User: Which surface of the target does this binder cover? The target is a DUF2507 domain-containing protein from Bacillaceae, and the binder is a 64-residue minibinder.

Target sequence: MNLQKISLMDAYMIETLRSKGVTNQELIEAKDINAWNRLHESFDFQELLNLREKDPAAFETIIEDGYQVKFVTFNGLKNLLRLKFHKMEDVDYQSVERGIRGLSLNENDRNQLTSLLSNNWTVKEEVVDGKVVLDIELVKNNI

Starting binder: ISFQELVRIFVENEFDAEKIKEIVKKYVNELTKEERKKLYELLLEMFDLDDETKEELEELLLEN

In silico complex, binder last:
């Protein structure tokens, strides 16, 4: 499956709206986005609507099938874990110099996370006490 | 620079605290008071900032 690639900003806008209760149907079909701008005042959701209007079919696949992010920063990884996967630093995983350790996700969420990450990250799966955990590390030269 | 361009710059790039402060200092005078408040809240939301950096950003964005 070839996932559409979106910016980290686009991913933030989508997942922020989802975290505040906006459904996939609303993301695809909503006509009036003033309600979205009230949900997060620092983002201009007109930019997300512009993405949708440019290619509505591609946008529908982004929402329903998932996306890849063009470049995920370390803060972006932690923010997406919080916004999309509901995983918190020092509760659900530990941050280290090169990334994160000990993240537990169900199989569907592991597949989604692995698919969305940009190529500056390597995902390693380990089995600890019969449970799958993820370590996510920066690849060399991650400037 | 527009506010939305500045937001995109912060969201999409890996910056340490010193770089964040440098960029804020460069553009703060181009922002309205409302935009400065929005930027401060965004930076606290999107970056893991220590207390010293939070205080410095508060001074740069909210007390000018």
């Amino acid at each position: 499956m070839n996932l559409q690639k979106i910016s980290l900003m686009d991913a933030y806008m989508i997942e922020t709206l989802r975290s505040k209760g906006v459904t996939n149907q609303e993301l695809i079909e909503a006509k009036d986005i003033n309600a979205w701008n009230r949900l997060h005042e620092s983002f201009d959701f007109q930019e997300l609507l512009n993405l949708r209007e440019k290619d509505p079919a591609a946008f529908e696949t982004i929402i329903e099938d998932g996306y890849q992010v063009k470049f995920v920063t370390f803060n972006g990884l932690k923010n997406l874990l919080r916004l999309k996967f509901h995983k918190m630093e020092d509760v659900d995983y530990q941050s280290v110099e090169r990334g994160i350790r000990g993240l537990s996700l169900n199989e569907n969420d592991r597949n989604q996370l692995t698919s969305l990450l940009s190529n500056n990250w390597t995902v390693k799966e380990e089995v600890v006490d019969g449970k799958v955990v993820l370590d996510i590390e920066l690849v060399k030269n991650n400037i | 620079i527009s506010f939305q361009e500045l937001v995109r710059i912060f969201v999409e790039n890996e910056f340490d605290a010193e770089k964040i402060k440098e960029i804020v200092k460069k553009y703060v005078n181009e922002l309205t008071k409302e935009e400065r408040k929005k930027l401060y809240e965004l930076l606290l939301e999107m970056f893991d900032l220590d207390d010293e950096t939070k205080e410095e950003l508060e001074e740069l964005l909210l007390e000018n």

Expert: It covers a patch of helices and loops where the target's L8, M9, Y12 and F43 offer nonpolar surface, alongside the more polar stretches from H40 to E47 and T73 to N79. The binder meets it with helix 1, helix 3 and loop residues such as E14 and D48. All structures and binding changes here are computational predictions, not experimental observations. Each design is compared with the baseline, the best design up to that point.

User: What does L to F at binder position 42 do?

Expert: The design is predicted to bind better and becomes the baseline. Both side chains rest against the target's S42 and F43 from helix 3, so the larger ring probably fills that space more fully. The binder's Q4 also gains contact with target F43, while its E12 loses a hydrogen bond to target S7.

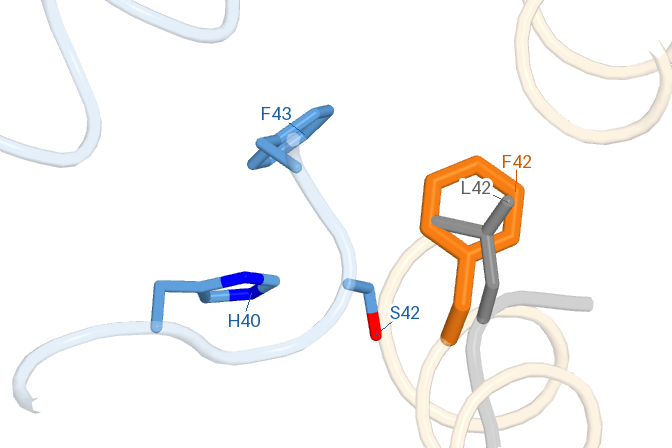
L to F at position 42, with the old side chain gray, the new one orange, and target H40, S42 and F43 blue. Only one of the repeated predictions is pictured each time, with dashes for its possible hydrogen bonds; the discussion ignores those that don't recur across predictions.

User: And M to H at position 46?

Expert: It is far inferior by the score. This helix 3 methionine lies against the target's Y12 and F43, and histidine keeps Y12 but loses F43. A polar ring may be a poor partner for this aromatic surface.

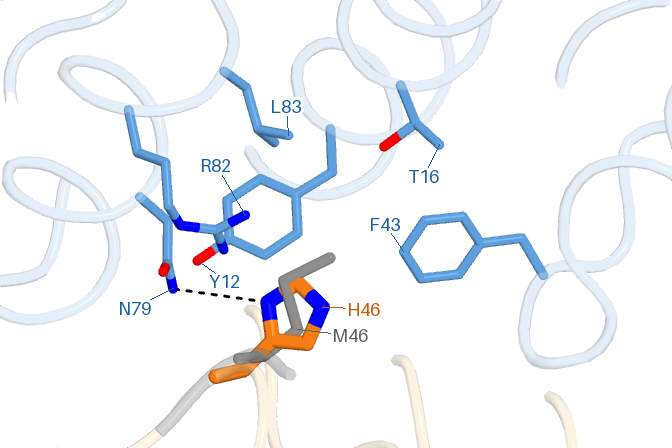
M to H at position 46, near target Y12, F43 and N79.

User: How about E to H at position 14?

Expert: This one is predicted to bind worse. The loop glutamate touches the target's T73 and F74 and hydrogen bonds to the backbone of F74 and N75. Histidine stays in contact but loses the bond to F74, suggesting that a carboxylate suits this backbone better.

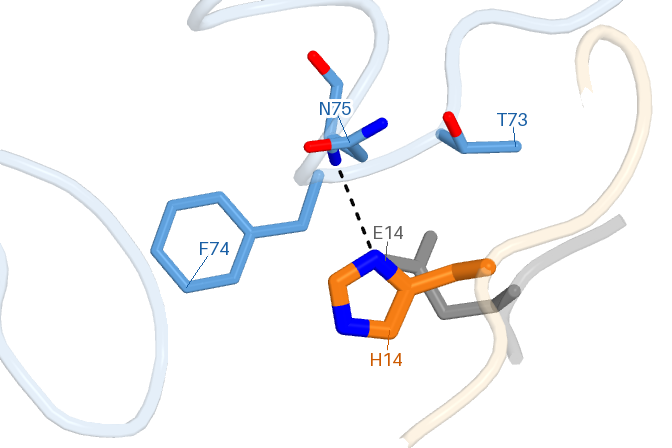
E to H at position 14, beside target T73, F74 and N75.

User: What about R to Y at position 8, N to H at position 13 and E to Q at position 45?

Expert: Together they are predicted to bind far worse. Tyrosine gives up the salt bridge from helix 1 to target E47 and finds no stable replacement. Glutamine, on helix 3, keeps the hydrogen bond to target H40, but its backbone bond to target R82 disappears. Position 13 only grazes target T73 either way. The lost charge pair may matter, though no mutation is isolated.

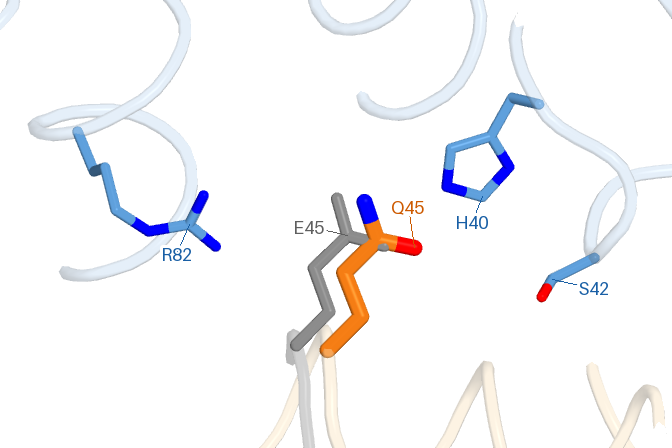
E to Q at position 45, with target H40, S42 and R82.

User: What happens with F to W at position 3?

Expert: The score is about level, so the baseline stays. This helix 1 side chain moves from the target's S42 to its F43 and D44, while binder V7 loses contact with target M9. The gains and losses may cancel.

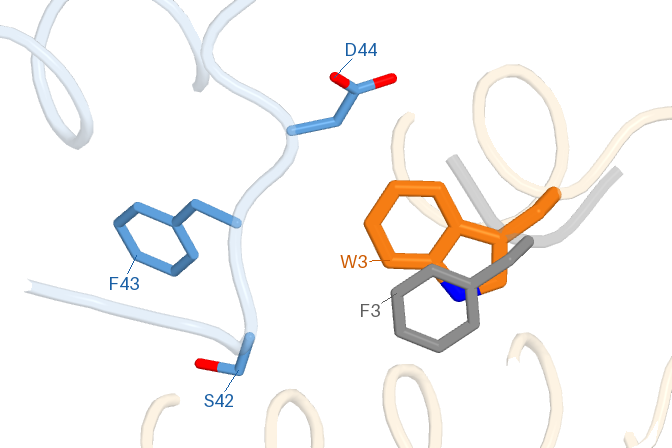
F to W at position 3, near target S42, F43 and D44.

User: And R to W at position 8, F to I at position 42 and D to L at position 48?

Expert: That design is far inferior by the score. It removes the arginine paired with target E47, the ring against target S42 and F43, and an aspartate near the like-charged target E89. The binder cannot be placed reliably, so there are no new contacts to show which mutation is responsible.

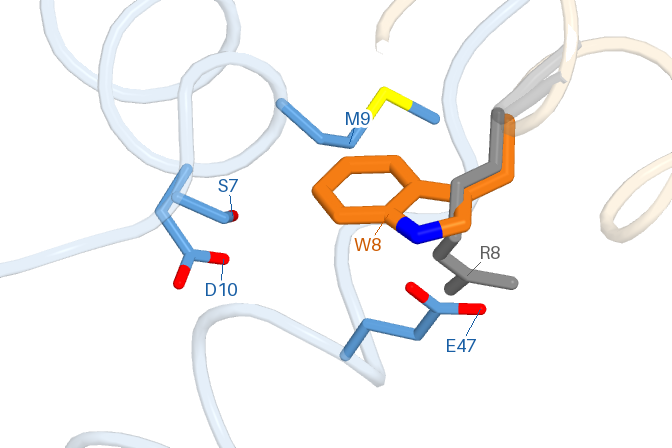
R to W at position 8, overlaid on the earlier pose near target M9 and E47.

User: How does V to Y at position 11 fare?

Expert: It is predicted to bind far worse. The helix 1 valine nestles among the target's L8, M9 and Y12, whereas the tyrosine design has no dependable bound arrangement. The likely reason is that tyrosine is too large for this spot.

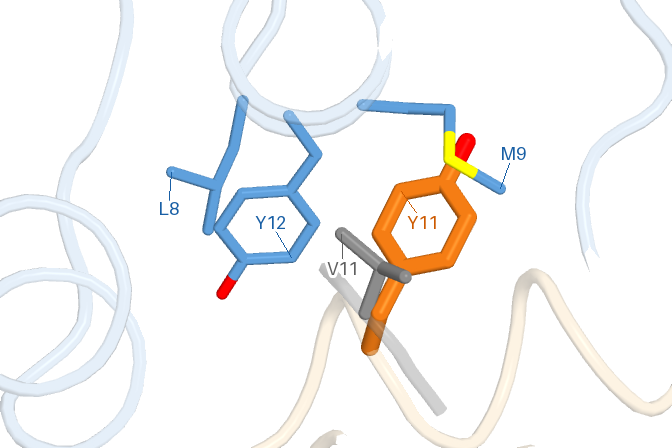
V to Y at position 11, with target L8, M9 and Y12.

User: What about E to Y at position 14, F to L at position 42 and M to T at position 46?

Expert: The combination is inferior by the score, and the binder shifts. Tyrosine trades the backbone bonds at target F74 and N75 for contact with target F71. Leucine sits on target M9 and Y12 instead of S42 and F43, and threonine hydrogen bonds to target Y12 but leaves F43. With several anchors changing together, none can be singled out.

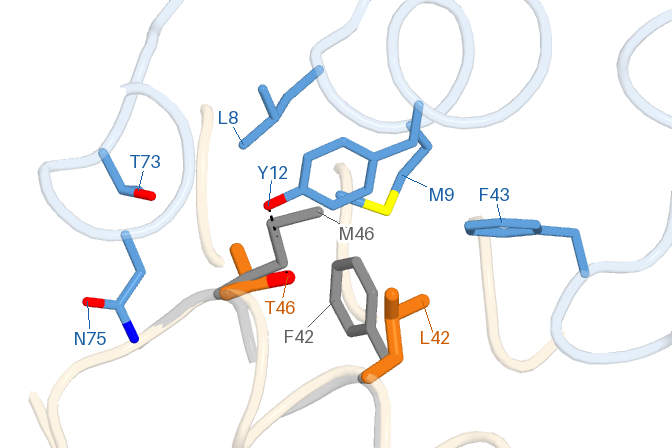
M to T at position 46 and F to L at position 42, with the old binder overlaid on the new pose near target M9, Y12 and F43.

User: And F to K at position 42?

Expert: Lysine is predicted to bind far worse. The ring against target S42 and F43 is gone, and no trustworthy pose emerges. Burying a charge beside the target's phenylalanine is probably costly.

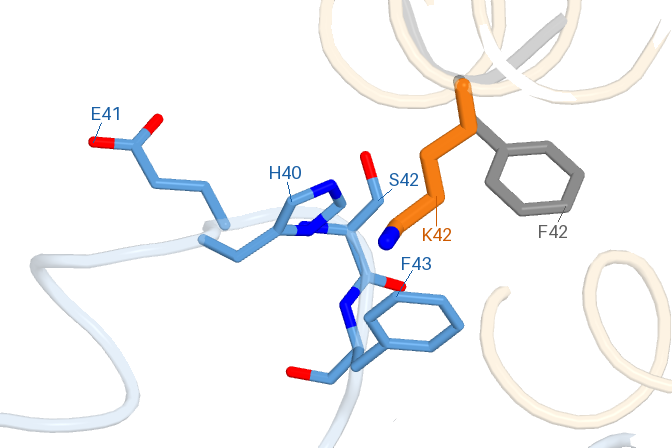
F to K at position 42, overlaid on the earlier pose near target S42 and F43.

User: What comes of R to Y at position 8, E to W at position 12 and E to N at position 45?

Expert: By the score, this design is far inferior. The original residues supply, respectively, the salt bridge to target E47, a hydrogen bond to the target's M9 backbone and another to its H40. The new placement is too uncertain to read, but disturbing these polar links together is a plausible cause.

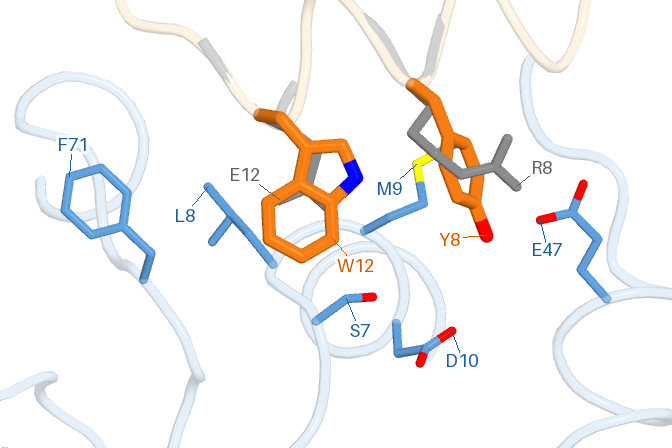
E to W at position 12 and R to Y at position 8, overlaid on the earlier pose near target S7, M9 and E47.

User: How about F to Y at position 47?

Expert: It is predicted to bind about the same and is not kept. Either ring leans on target N75 from the loop after helix 3. Binder E14 gains a hydrogen bond to target T73, while binder E34 approaches the like-charged target E41.

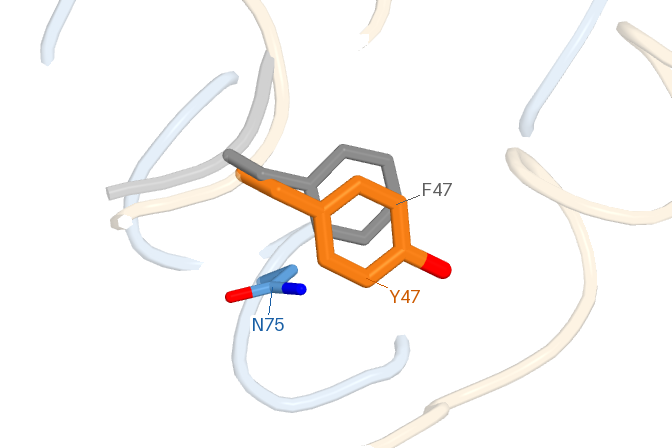
F to Y at position 47, beside target N75.

User: What if Q to V at position 4 and D to T at position 48 accompany F to Y at position 47?

Expert: The score hardly moves, and the baseline stands. On helix 1, valine still touches target D44 and E47 but loses glutamine's contact with F43 and its bond to the D44 backbone. Threonine removes a negative charge near target E89, and tyrosine only brushes target N75. Relief of repulsion might offset the losses.

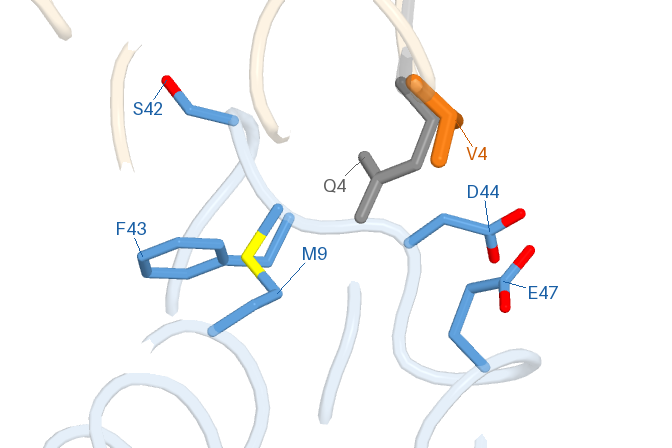
Q to V at position 4, near target F43, D44 and E47.

User: And Q to K at position 4, E to D at position 14 and F to H at position 47?

Expert: These are predicted to bind far worse. Lysine hydrogen bonds to the target backbone at E41 and F43 instead of D44. The shorter aspartate bonds to target T73 but misses the backbone of F74 and N75, while histidine stays on target N75. Binder V7 and V11 also lose target M9 and L8, respectively, so helix 1 may sit less snugly.

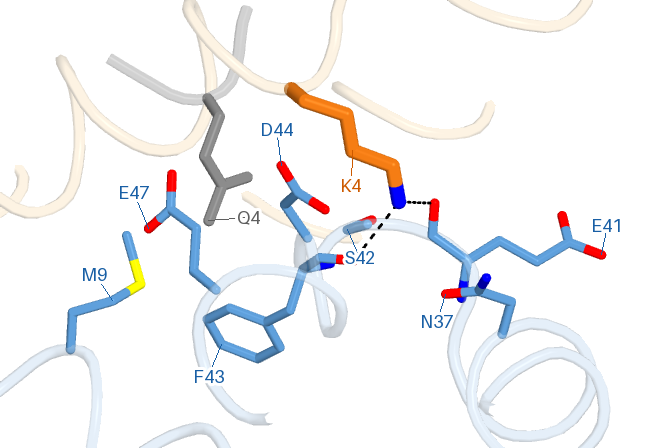
Q to K at position 4, with target E41, F43 and D44.

User: What does M to F at position 46 give?

Expert: It is superior by the score and joins F42 in the new baseline. Phenylalanine keeps methionine's contacts with target Y12 and F43 and its backbone bonds to N75 and N79, and now also presses against target N79. Given the histidine result, a large nonpolar surface seems to matter more than simply having a ring.

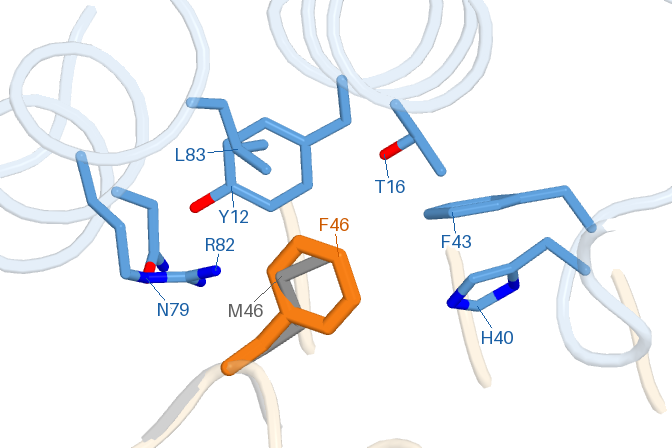
M to F at position 46, among target Y12, F43 and N79.

User: On this baseline, what does F to Y at position 47 do?

Expert: Predicted binding is essentially unchanged, so phenylalanine stays. Tyrosine makes only faint contact with target N75, and binder F46 loses its backbone bond there. Binder E14 gains hydrogen bonds to target T73 and N75, perhaps compensating.

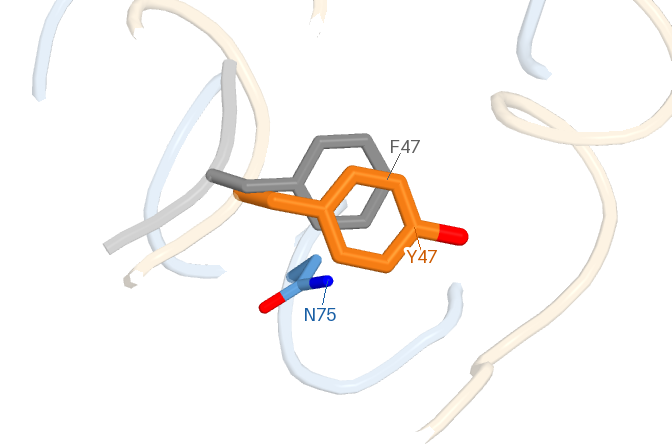
F to Y at position 47, with target N75.

User: And V to Q at position 11?

Expert: The design is far inferior by the score. The binder changes pose, with glutamine leaving target L8 and Y12, keeping M9 and hydrogen bonding to the target's D44 backbone. Together with the tyrosine result, this suggests that the spot suits a compact nonpolar residue.

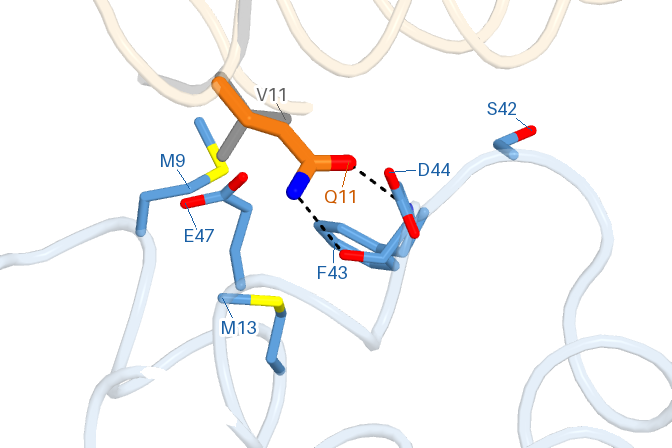
V to Q at position 11, with the old binder overlaid on the new pose near target M9 and D44.

User: How does F to E at position 42 turn out?

Expert: It is predicted to bind far worse. Glutamate forms hydrogen bonds to target H40 and S42 but loses the ring's contact with target F43. Since both charges fare badly here, nonpolar packing appears to be worth more than new polar bonds.

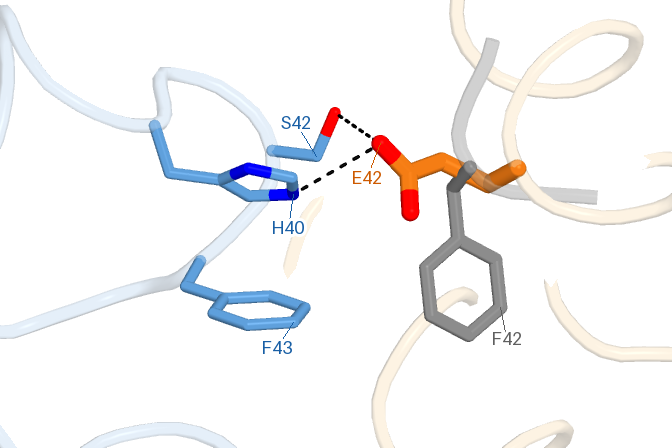
F to E at position 42, beside target H40, S42 and F43.

User: What about K to H at position 38?

Expert: It roughly ties by the score and is not carried forward. Like lysine, this helix 3 histidine touches target E41 and bonds through its backbone to target S42. The binder's own E41 comes near the target's E41, with no evident net cost.

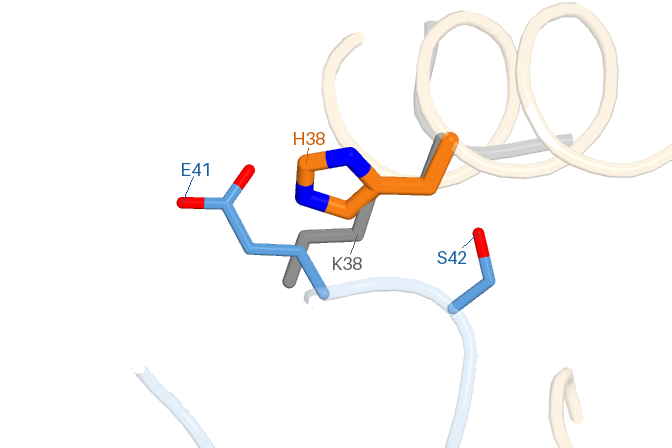
K to H at position 38, near target E41 and S42.

User: And V to I at position 7, K to I at position 38 and F to Y at position 47?

Expert: This design is predicted to bind better and becomes the baseline. Binder I7 keeps target M9 but loses F43. Binder I38 lies against target E41 and S42, replacing the backbone bond to S42 with packing. Tyrosine skims target N75, and binder E14 again gains bonds to target T73 and N75. Because tyrosine alone is neutral, the isoleucines plausibly contribute, but neither is tested separately.

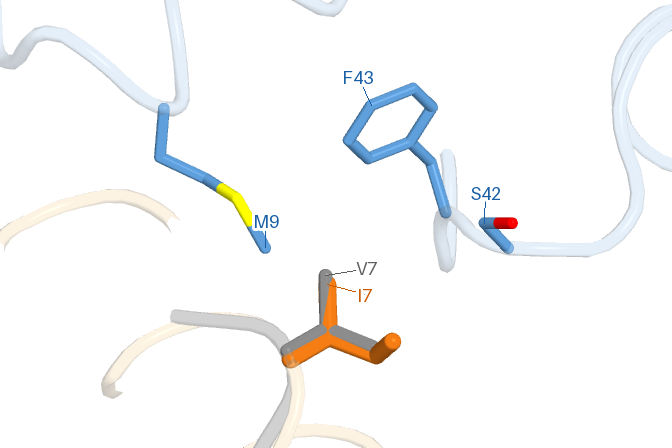
V to I at position 7, with target M9, S42 and F43.

User: Which design is best overall?

Expert: That latest baseline, which is predicted to bind far better than the start. It carries V to I at position 7, K to I at position 38, L to F at position 42, M to F at position 46 and F to Y at position 47, and its interface is modelled with confidence.

Final binder: ISFQELIRIFVENEFDAEKIKEIVKKYVNELTKEERKILYEFLLEFYDLDDETKEELEELLLEN

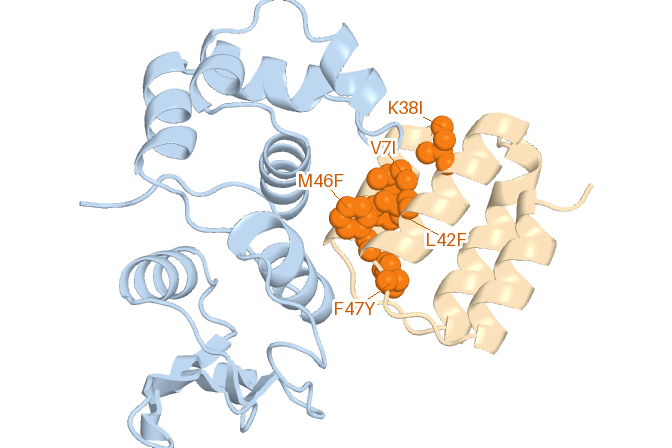
The whole final complex, with the target pale blue, the binder pale orange and side chains that differ from the start as orange spheres.

User: So what does this target want from a binder?

Expert: The predictions favor a nonpolar core with polar links around it. On binder helix 3, phenylalanine suits position 42, against target S42 and F43, and position 46, against target Y12, F43 and N79; each has support from a single mutation. On helix 1, compact V11 fits among target L8, M9 and Y12. Isoleucines at binder positions 7 and 38 are favored only as part of a combination.

Around that core, the predictions favor binder E14 for the target backbone at F74 and N75. They also support keeping binder R8 for target E47, E12 for the target's M9 backbone and E45 for target H40 and R82, although those residues change only in combined designs. The mutations tried alone at binder positions 3, 38 and 47 make little difference.

They argue against either charge at position 42, histidine at 14 or 46, and bulky or polar side chains at 11. New hydrogen bonds are not expected to make up for lost packing in the core.